Client: The target is a MarR family transcriptional regulator from Alphaproteobacteria: MSGQREKMREEVRFRVLRLLEENPELSQRELAARVGVSVGGMHYVLNALVQKGLVKLGNFTASDDRRRYAYILTPKGLSAKAALTSRFLRRKLEEYEALKAEIEALQQEVDAQSDAERASIETPPERTAPAKSAKAGRT

My starting design is a 69-residue minibinder: PSGATEEEILAALKEMMEAYHEFFDNADANGGEIPEEEYEEFEAEQRERAAAVGLTVAEALDEMEDLLQ

Folding the sequences together gives this model.
């Protein structure tokens, strides 16, 4: 099992736990739509959470009669969601910092290209030795 | 792991996928009720299937999710 699949599974699991905490009456079809996975895939995610004791199947009296069972967060599930919240946030911050560094590197390349073009055109008529022109003449 | 081949693992996963769909489709057809005894029996069956190829049910369900990707 690859580390990429494990991370993706953890992220889907976190989002499901969070949605169930906020809206305990969501169907698996509604959960699948909100998480962005197939309904069949959500079925296995939810039952894996049940097997782990993070979620349980419960019956409830619904105002409609479409479905009587629901997926309910257990106390263990609430604790797991809290731990996953911290891990997910840390991972997103790492991704943000990596993206930020990439954008800064690209910006420096663009700036260096513009500086090279400006230096080849040469700043007209400054006869004094301004530090900016001297710095622009250095690579 | 316990000598199960990849083909044996995939066959067990396919059987479990069909069982999960059938069990919950039947529950929906019966007004959405799941008697605890029926769920426990169903879960024990899936546990046996997963164990036959060296998996827990939770691990098998994770693999089934991957197969639908």
């Amino acid at each position: 099992m690859s580390g990429q699949r494990e991370k993706m599974r953890e992220e889907v699991r976190f989002r499901v736990l969070r949605l169930l905490e906020e809206n305990p009456e969501l169907s698996q079809r509604e959960l699948a739509a909100r998480v962005g996975v197939s309904v069949g895939g959500m079925h296995y995610v939810l039952n894996a959470l049940v097997q782990k004791g993070l979620v349980k199947l419960g019956n409830f009296t619904a105002s409609d009669d479409r479905r009587r069972y629901a997926y309910i967060l257990t106390p263990k599930g609430l604790s797991a969601k809290a731990a996953l919240t911290s891990r997910f946030l840390r991972r997103k911050l790492e991704e943000y910092e990596a993206l930020k560094a990439e954008i800064e590197a690209l910006q420096q390349e663009v700036d260096a290209q513009s500086d090279a073009e400006r230096a080849s055109i040469e700043t007209p008529p400054e006869r004094t030795a301004p530090a900016k022109s001297a710095k622009a003449g250095r690579t | 792991p316990s000598g199960a081949t990849e083909e044996e693992i995939l066959a067990a996963l396919k059987e479990m996928m069909e069982a999960y769909h059938e069990f919950f489709d039947n529950a929906d057809a019966n007004g959405g009720e799941i008697p605890e005894e029926e769920y426990e029996e169903f879960e024990a069956e899936q546990r046996e299937r997963a164990a036959a190829v060296g998996l827990t049910v939770a691990e098998a369900l994770d693999e089934m999710e991957d197969l639908l990707q």

What does the site look like?

Consultant: The binder's three helices gather around a target helix bearing Tyr44, Asn47 and Gln51. On one side, its first helix and the following loop meet the target's strand residue Tyr69. On the other, acidic residues in its third helix face the target's Arg5 and Arg9. Every structure and binding effect here comes from computation, not experiment.

Client: If the binder carried D28E, E33F and L68D, would its predicted binding get stronger?

Consultant: Yes, much stronger in the prediction, so this mutant becomes the baseline. Where Leu68 rests against the target's Gly40 and Tyr44, Asp68 keeps the tyrosine and hydrogen-bonds to Ser38 and the Gly41 backbone. In the binder's loop, Phe33 lies against the target's Asn59 and Arg67, whereas Glu33 hardly makes contact. Glu28 keeps the hydrogen bond to target Tyr69 and adds packing. No single edit can take the credit.

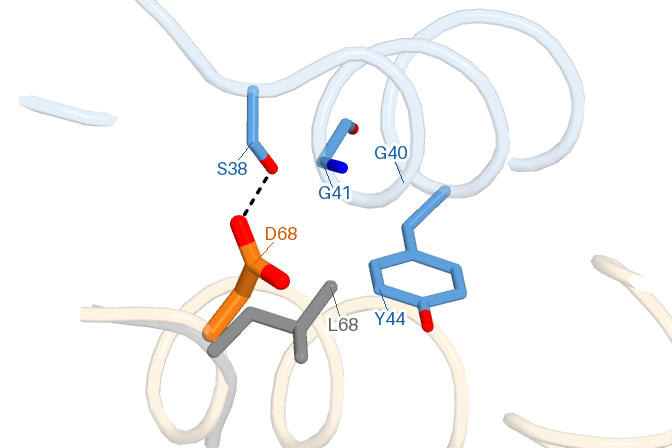
L68D beside target Ser38, Gly41 and Tyr44, with the old side chain gray, the new one orange and target residues blue. Here and below, any dashes link polar atoms that lie close in one sampled model; some don't hold up in repeat predictions, and the text doesn't count them.

Client: Is the Y20N, E65V mutant predicted to strengthen or weaken binding?

Consultant: Predicted to weaken it greatly. Binder Asn20 still reaches the target's Tyr44 and Asn47, but without a ring's broad surface. Val65 touches that same tyrosine, giving up Glu65's salt bridge to target Arg13 and its packing against Arg9 and Val45. Either loss could matter.

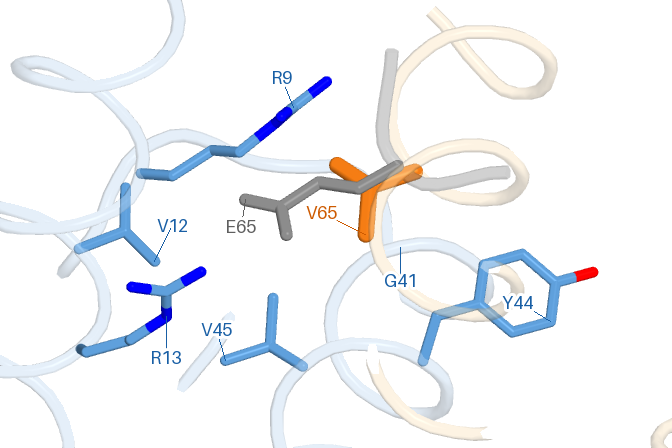
E65V with target Arg9, Arg13, Tyr44 and Val45.

Client: How does a mutant with F24S, M64W and D68E fare against the baseline?

Consultant: It is predicted to fare far worse. No reliable placement emerges, so I can only reason from the old contacts. Serine probably cannot fill the space Phe24 occupies among the target's His43, Asn47 and Tyr69, while the binder's larger Trp64 and Glu68 may crowd target Tyr44.

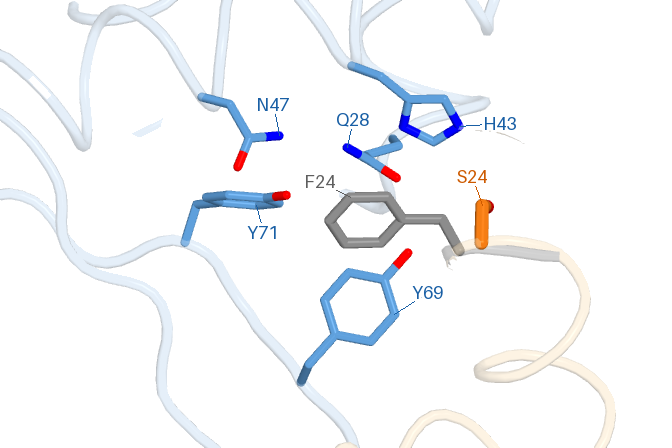
F24S, overlaid on the baseline's pose, with target His43, Asn47 and Tyr69.

Client: What is the expected effect of A27I, E28H and L61S on binding?

Consultant: They are expected to diminish it sharply, leaving the bound arrangement uncertain. In the baseline, binder Leu61 covers the target's Tyr44, Asn47 and Ala48, a job a small polar serine seems ill suited to. The other two edits both alter residues that lean on target Tyr69.

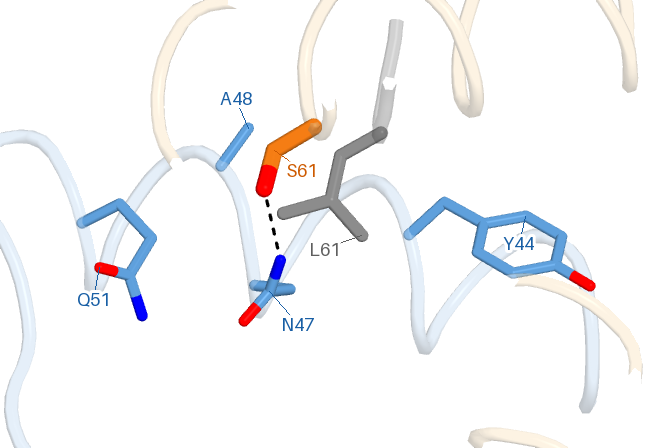
L61S with target Tyr44, Asn47 and Ala48.

Client: True or false: G31N, D62P and E65K would cost the binder some predicted binding.

Consultant: True, the predicted loss is large, and the new contacts cannot be trusted. Binder Gly31 only grazes the target, but Asp62 and Glu65 both form salt bridges with target Arg13. Proline removes one negative charge and may distort the third helix, while lysine reverses the other.

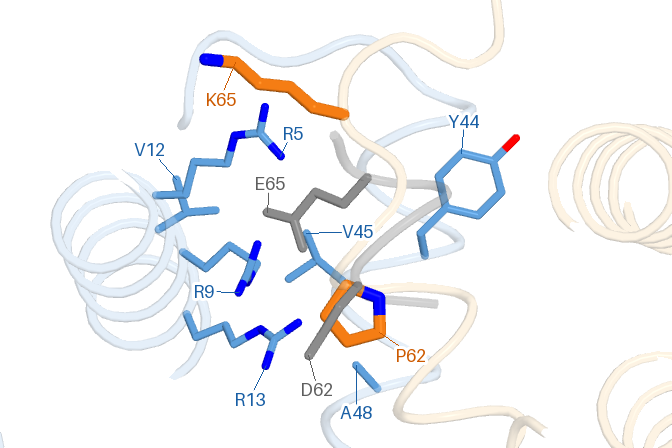
E65K and D62P, overlaid on the baseline's pose, with target Arg5, Arg9 and Arg13.

Client: Tell me whether combining F24W, E43D and D62G raises, lowers or preserves binding.

Consultant: It lowers predicted binding steeply, with no dependable pose. Tryptophan may be too bulky for binder Phe24's place, and the shorter Asp43 may miss Glu43's hydrogen bond to target Gln51. Glycine, a poor helix former, also removes the charge that pairs with target Arg13.

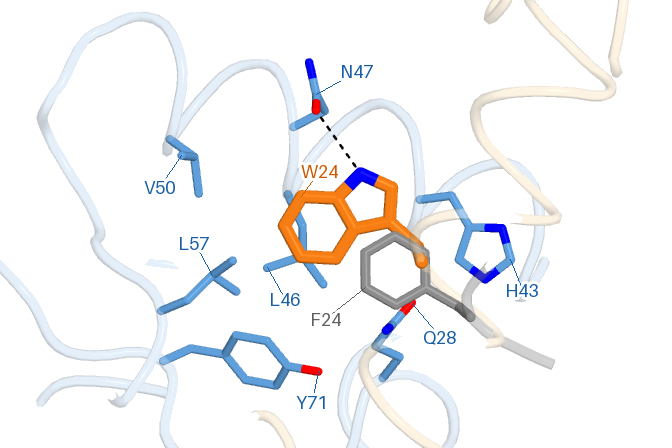
F24W with target His43, Asn47, Leu57 and Tyr71.

Client: With Y39F, E43R and L61M, would binding get stronger?

Consultant: No, it is predicted to weaken considerably. In the binder's second helix, Phe39 touches the target's Val50 and Leu57 but lacks the hydroxyl that bonds Tyr39 to target Asn47. Binder Met61 loses leucine's contact with target Tyr44. Arg43 retains the hydrogen bond to target Gln51, making it a less obvious suspect.

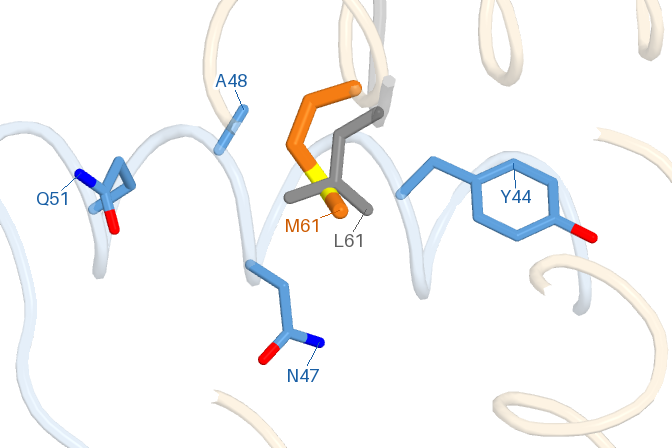
L61M with target Tyr44, Asn47 and Ala48.

Client: Is E28D with V57L predicted to strengthen or weaken binding?

Consultant: Predicted to strengthen it, and both edits join the baseline. Binder position 28 returns to aspartate, still hydrogen-bonded to target Tyr69. The binder's Leu57 sits against target Gln51 as valine does, and that glutamine gains packing from binder Glu43 and a hydrogen bond from binder Arg47. A snugger fit there may explain the gain, though the edits are not separated.

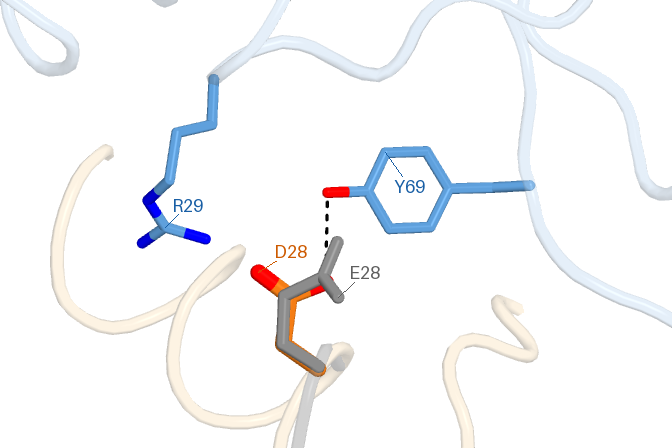
E28D with target Arg29 and Tyr69.

Client: How does a mutant with G31N, Y39F and M64I compare with that baseline?

Consultant: Its modelled binding is far worse. Binder Asn31 gains a hydrogen bond to target Arg66, and Ile64 stays against target Tyr44, but Phe39 again drops the bond to target Asn47. Both mutants carrying Y39F do badly, which suggests the hydroxyl matters without proving it.

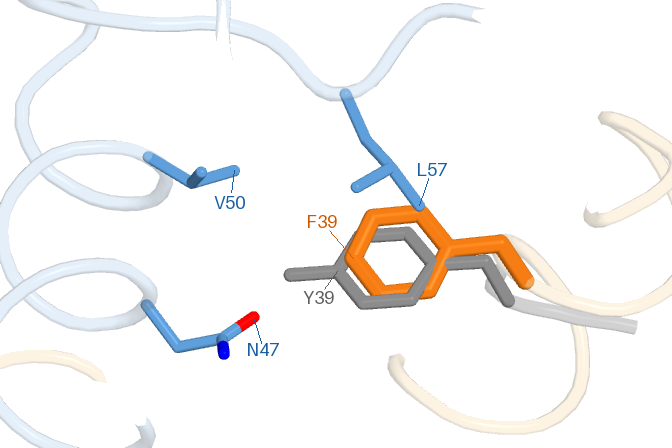
Y39F with target Asn47, Val50 and Leu57.

Client: Briefly, what effect should I expect from D28A, G32A and L57F?

Consultant: Binding is expected to fall a long way, and the mutant finds no convincing position on the target. Ala28 cannot make aspartate's hydrogen bond to target Tyr69. Binder Gly32 pairs backbone to backbone with that same residue, possibly in a loop shape that alanine resists. Phe57 might also be too large beside target Gln51.

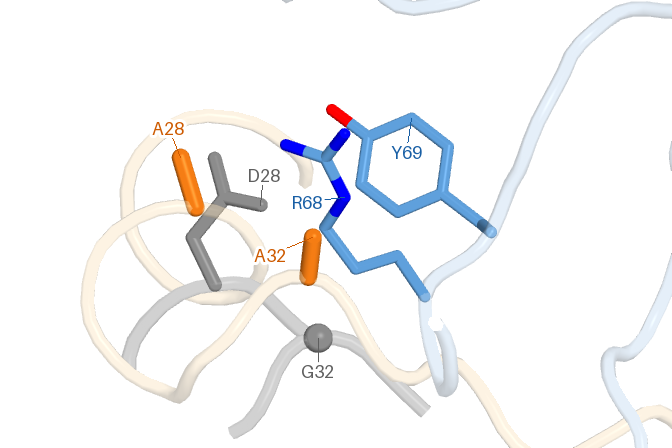
G32A and D28A with target Arg68 and Tyr69.

Client: True or false: H21R with F24W would cost some binding.

Consultant: True, a great deal is predicted to be lost. Binder His21 has no steady contact, and Arg21 merely brushes target His43. Trp24 keeps phenylalanine's partners, so the local contacts do not explain the drop. Elsewhere, binder Ile34 loses a backbone hydrogen bond to target Asn59, and Glu43 lets go of target Gln51, perhaps because the larger ring shifts the binder.

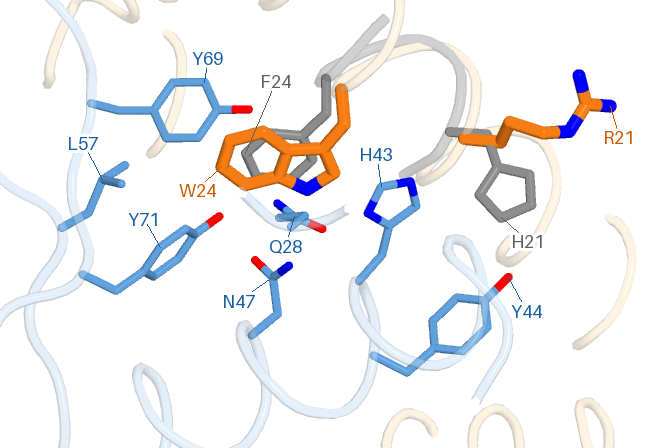
F24W and H21R with target His43, Asn47, Leu57 and Tyr69.

Client: Does the set F24Y, E43M and D68S raise, lower or preserve binding?

Consultant: It raises predicted binding, and all three edits enter the baseline. Tyr24 keeps a ring against the target's His43 and Tyr69, trades Leu57 for Gln28, and adds hydrogen bonds to Asn47 and Tyr71. Meanwhile, binder Met43 and Ser68 give up hydrogen bonds to target Gln51 and Ser38, respectively. Tyrosine suits this partly polar pocket and is the likeliest contributor, but that is an inference.

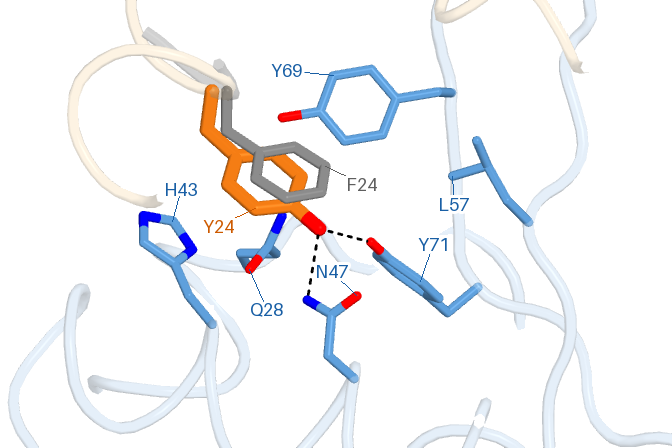
F24Y with target Gln28, His43, Asn47, Tyr69 and Tyr71.

Client: Would H21Y, Y24T and G32Y make binding stronger?

Consultant: No, it is computed to be much weaker, with the complex too uncertain to read. Threonine is probably too short to span Tyr24's pocket, and a bulky residue replacing binder Gly32 may upset the backbone pairing with target Tyr69. Binder His21 has little contact to lose.

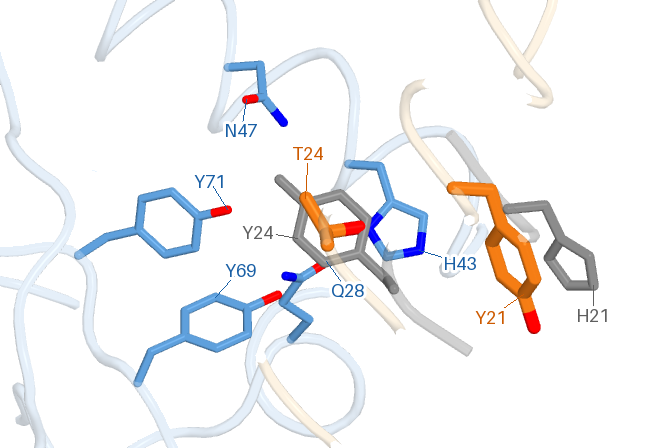
Y24T and H21Y with target His43, Asn47, Tyr69 and Tyr71.

Client: Are Y20T, Y24W and D28K predicted to strengthen or weaken binding?

Consultant: Predicted to weaken it severely. Without a credible pose, the old contacts are the only guide. The binder loses Tyr20's ring against the target's Tyr44 and Asn47, Tyr24's hydroxyl, and the Asp28 carboxylate that bonds to target Tyr69.

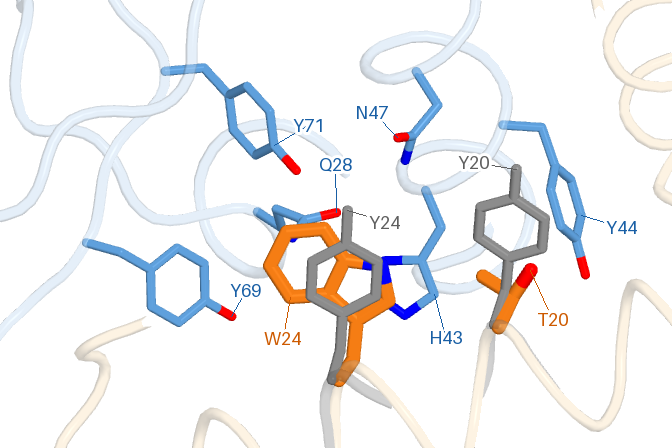
Y24W and Y20T, overlaid on the baseline's pose, with target Tyr44, Asn47 and Tyr71.

Client: How does the Y24H, L61I, D62Y mutant fare?

Consultant: Far worse than the baseline in the prediction, and its placement is unresolved. Histidine may fall short of Tyr24's hydrogen-bond partners, and isoleucine, branched near the backbone, may fit target Tyr44 less well than Leu61. Binder Tyr62 cannot replace aspartate's salt bridges to the target's Arg9 and Arg13.

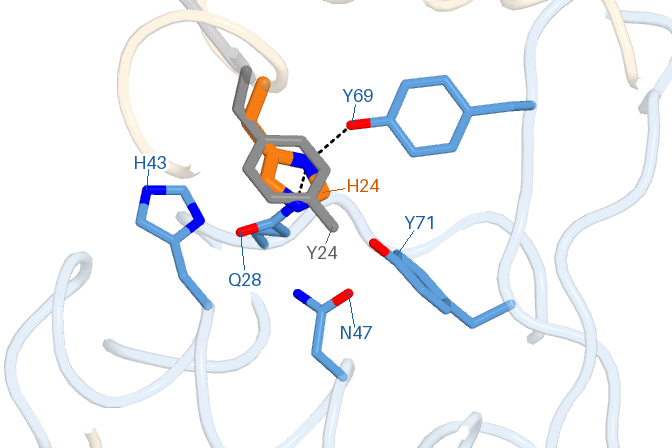
Y24H with target His43, Asn47, Tyr69 and Tyr71.

Client: For my report, what is the expected effect of Y24W, F33Y and E45K?

Consultant: They are expected to diminish binding. Trp24 still packs in the pocket but loses the hydrogen bonds to the target's Asn47 and Tyr71. Binder Phe33 lies across target Asn59, Phe60, Arg67 and Arg68, whereas Tyr33 only skims Thr61. Binder Tyr39 also loses its bond to target Asn47, while position 45 makes no lasting contact either way.

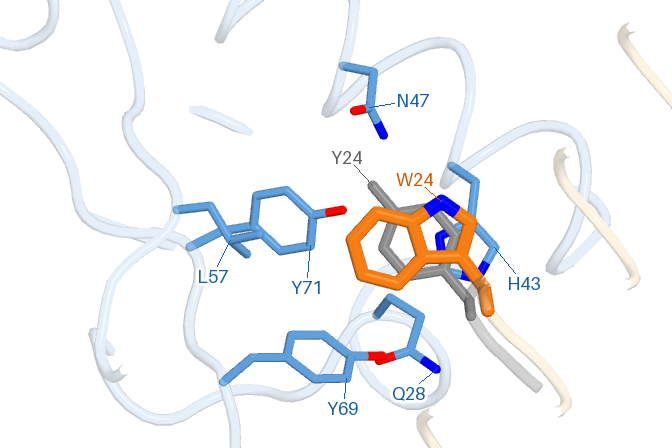
Y24W with target His43, Asn47, Leu57, Tyr69 and Tyr71.

Client: Which design ranks highest overall?

Consultant: The one carrying F24Y, E33F, E43M, V57L and L68S relative to the start. It has a confidently modelled interface and is predicted to bind far better than the starting design: PSGATEEEILAALKEMMEAYHEFYDNADANGGFIPEEEYEEFMAEQRERAAAVGLTLAEALDEMEDLSQ

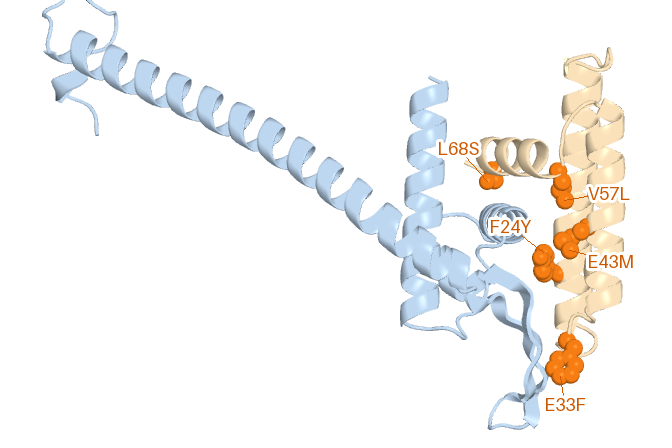
The whole final complex, with the target pale blue, the binder pale orange and side chains that differ from the start as orange spheres.

Client: So what does this target want from a binder?

Consultant: Since the edits come in groups, each preference is inferred. At the center, the predictions favor binder Tyr24 and Tyr39, which combine ring packing with hydrogen bonds to target Asn47. Alongside them, the binder's Tyr20, Leu61 and Met64 provide hydrophobic cover for target Tyr44, and its Leu57 and Arg47 meet target Gln51.

Along the target's strands, they favor binder Asp28 and Gly32 for hydrogen bonds to target Tyr69, with phenylalanine at loop position 33. Opposite the target's Arg9 and Arg13, they favor acids at binder positions 62, 65 and 66. A small polar residue serves at position 68.

They argue against tryptophan or smaller side chains at binder position 24, removing the ring at 20 or the hydroxyl at 39, replacing Gly32 or Leu61, and neutralizing or reversing the charges at 62 and 65.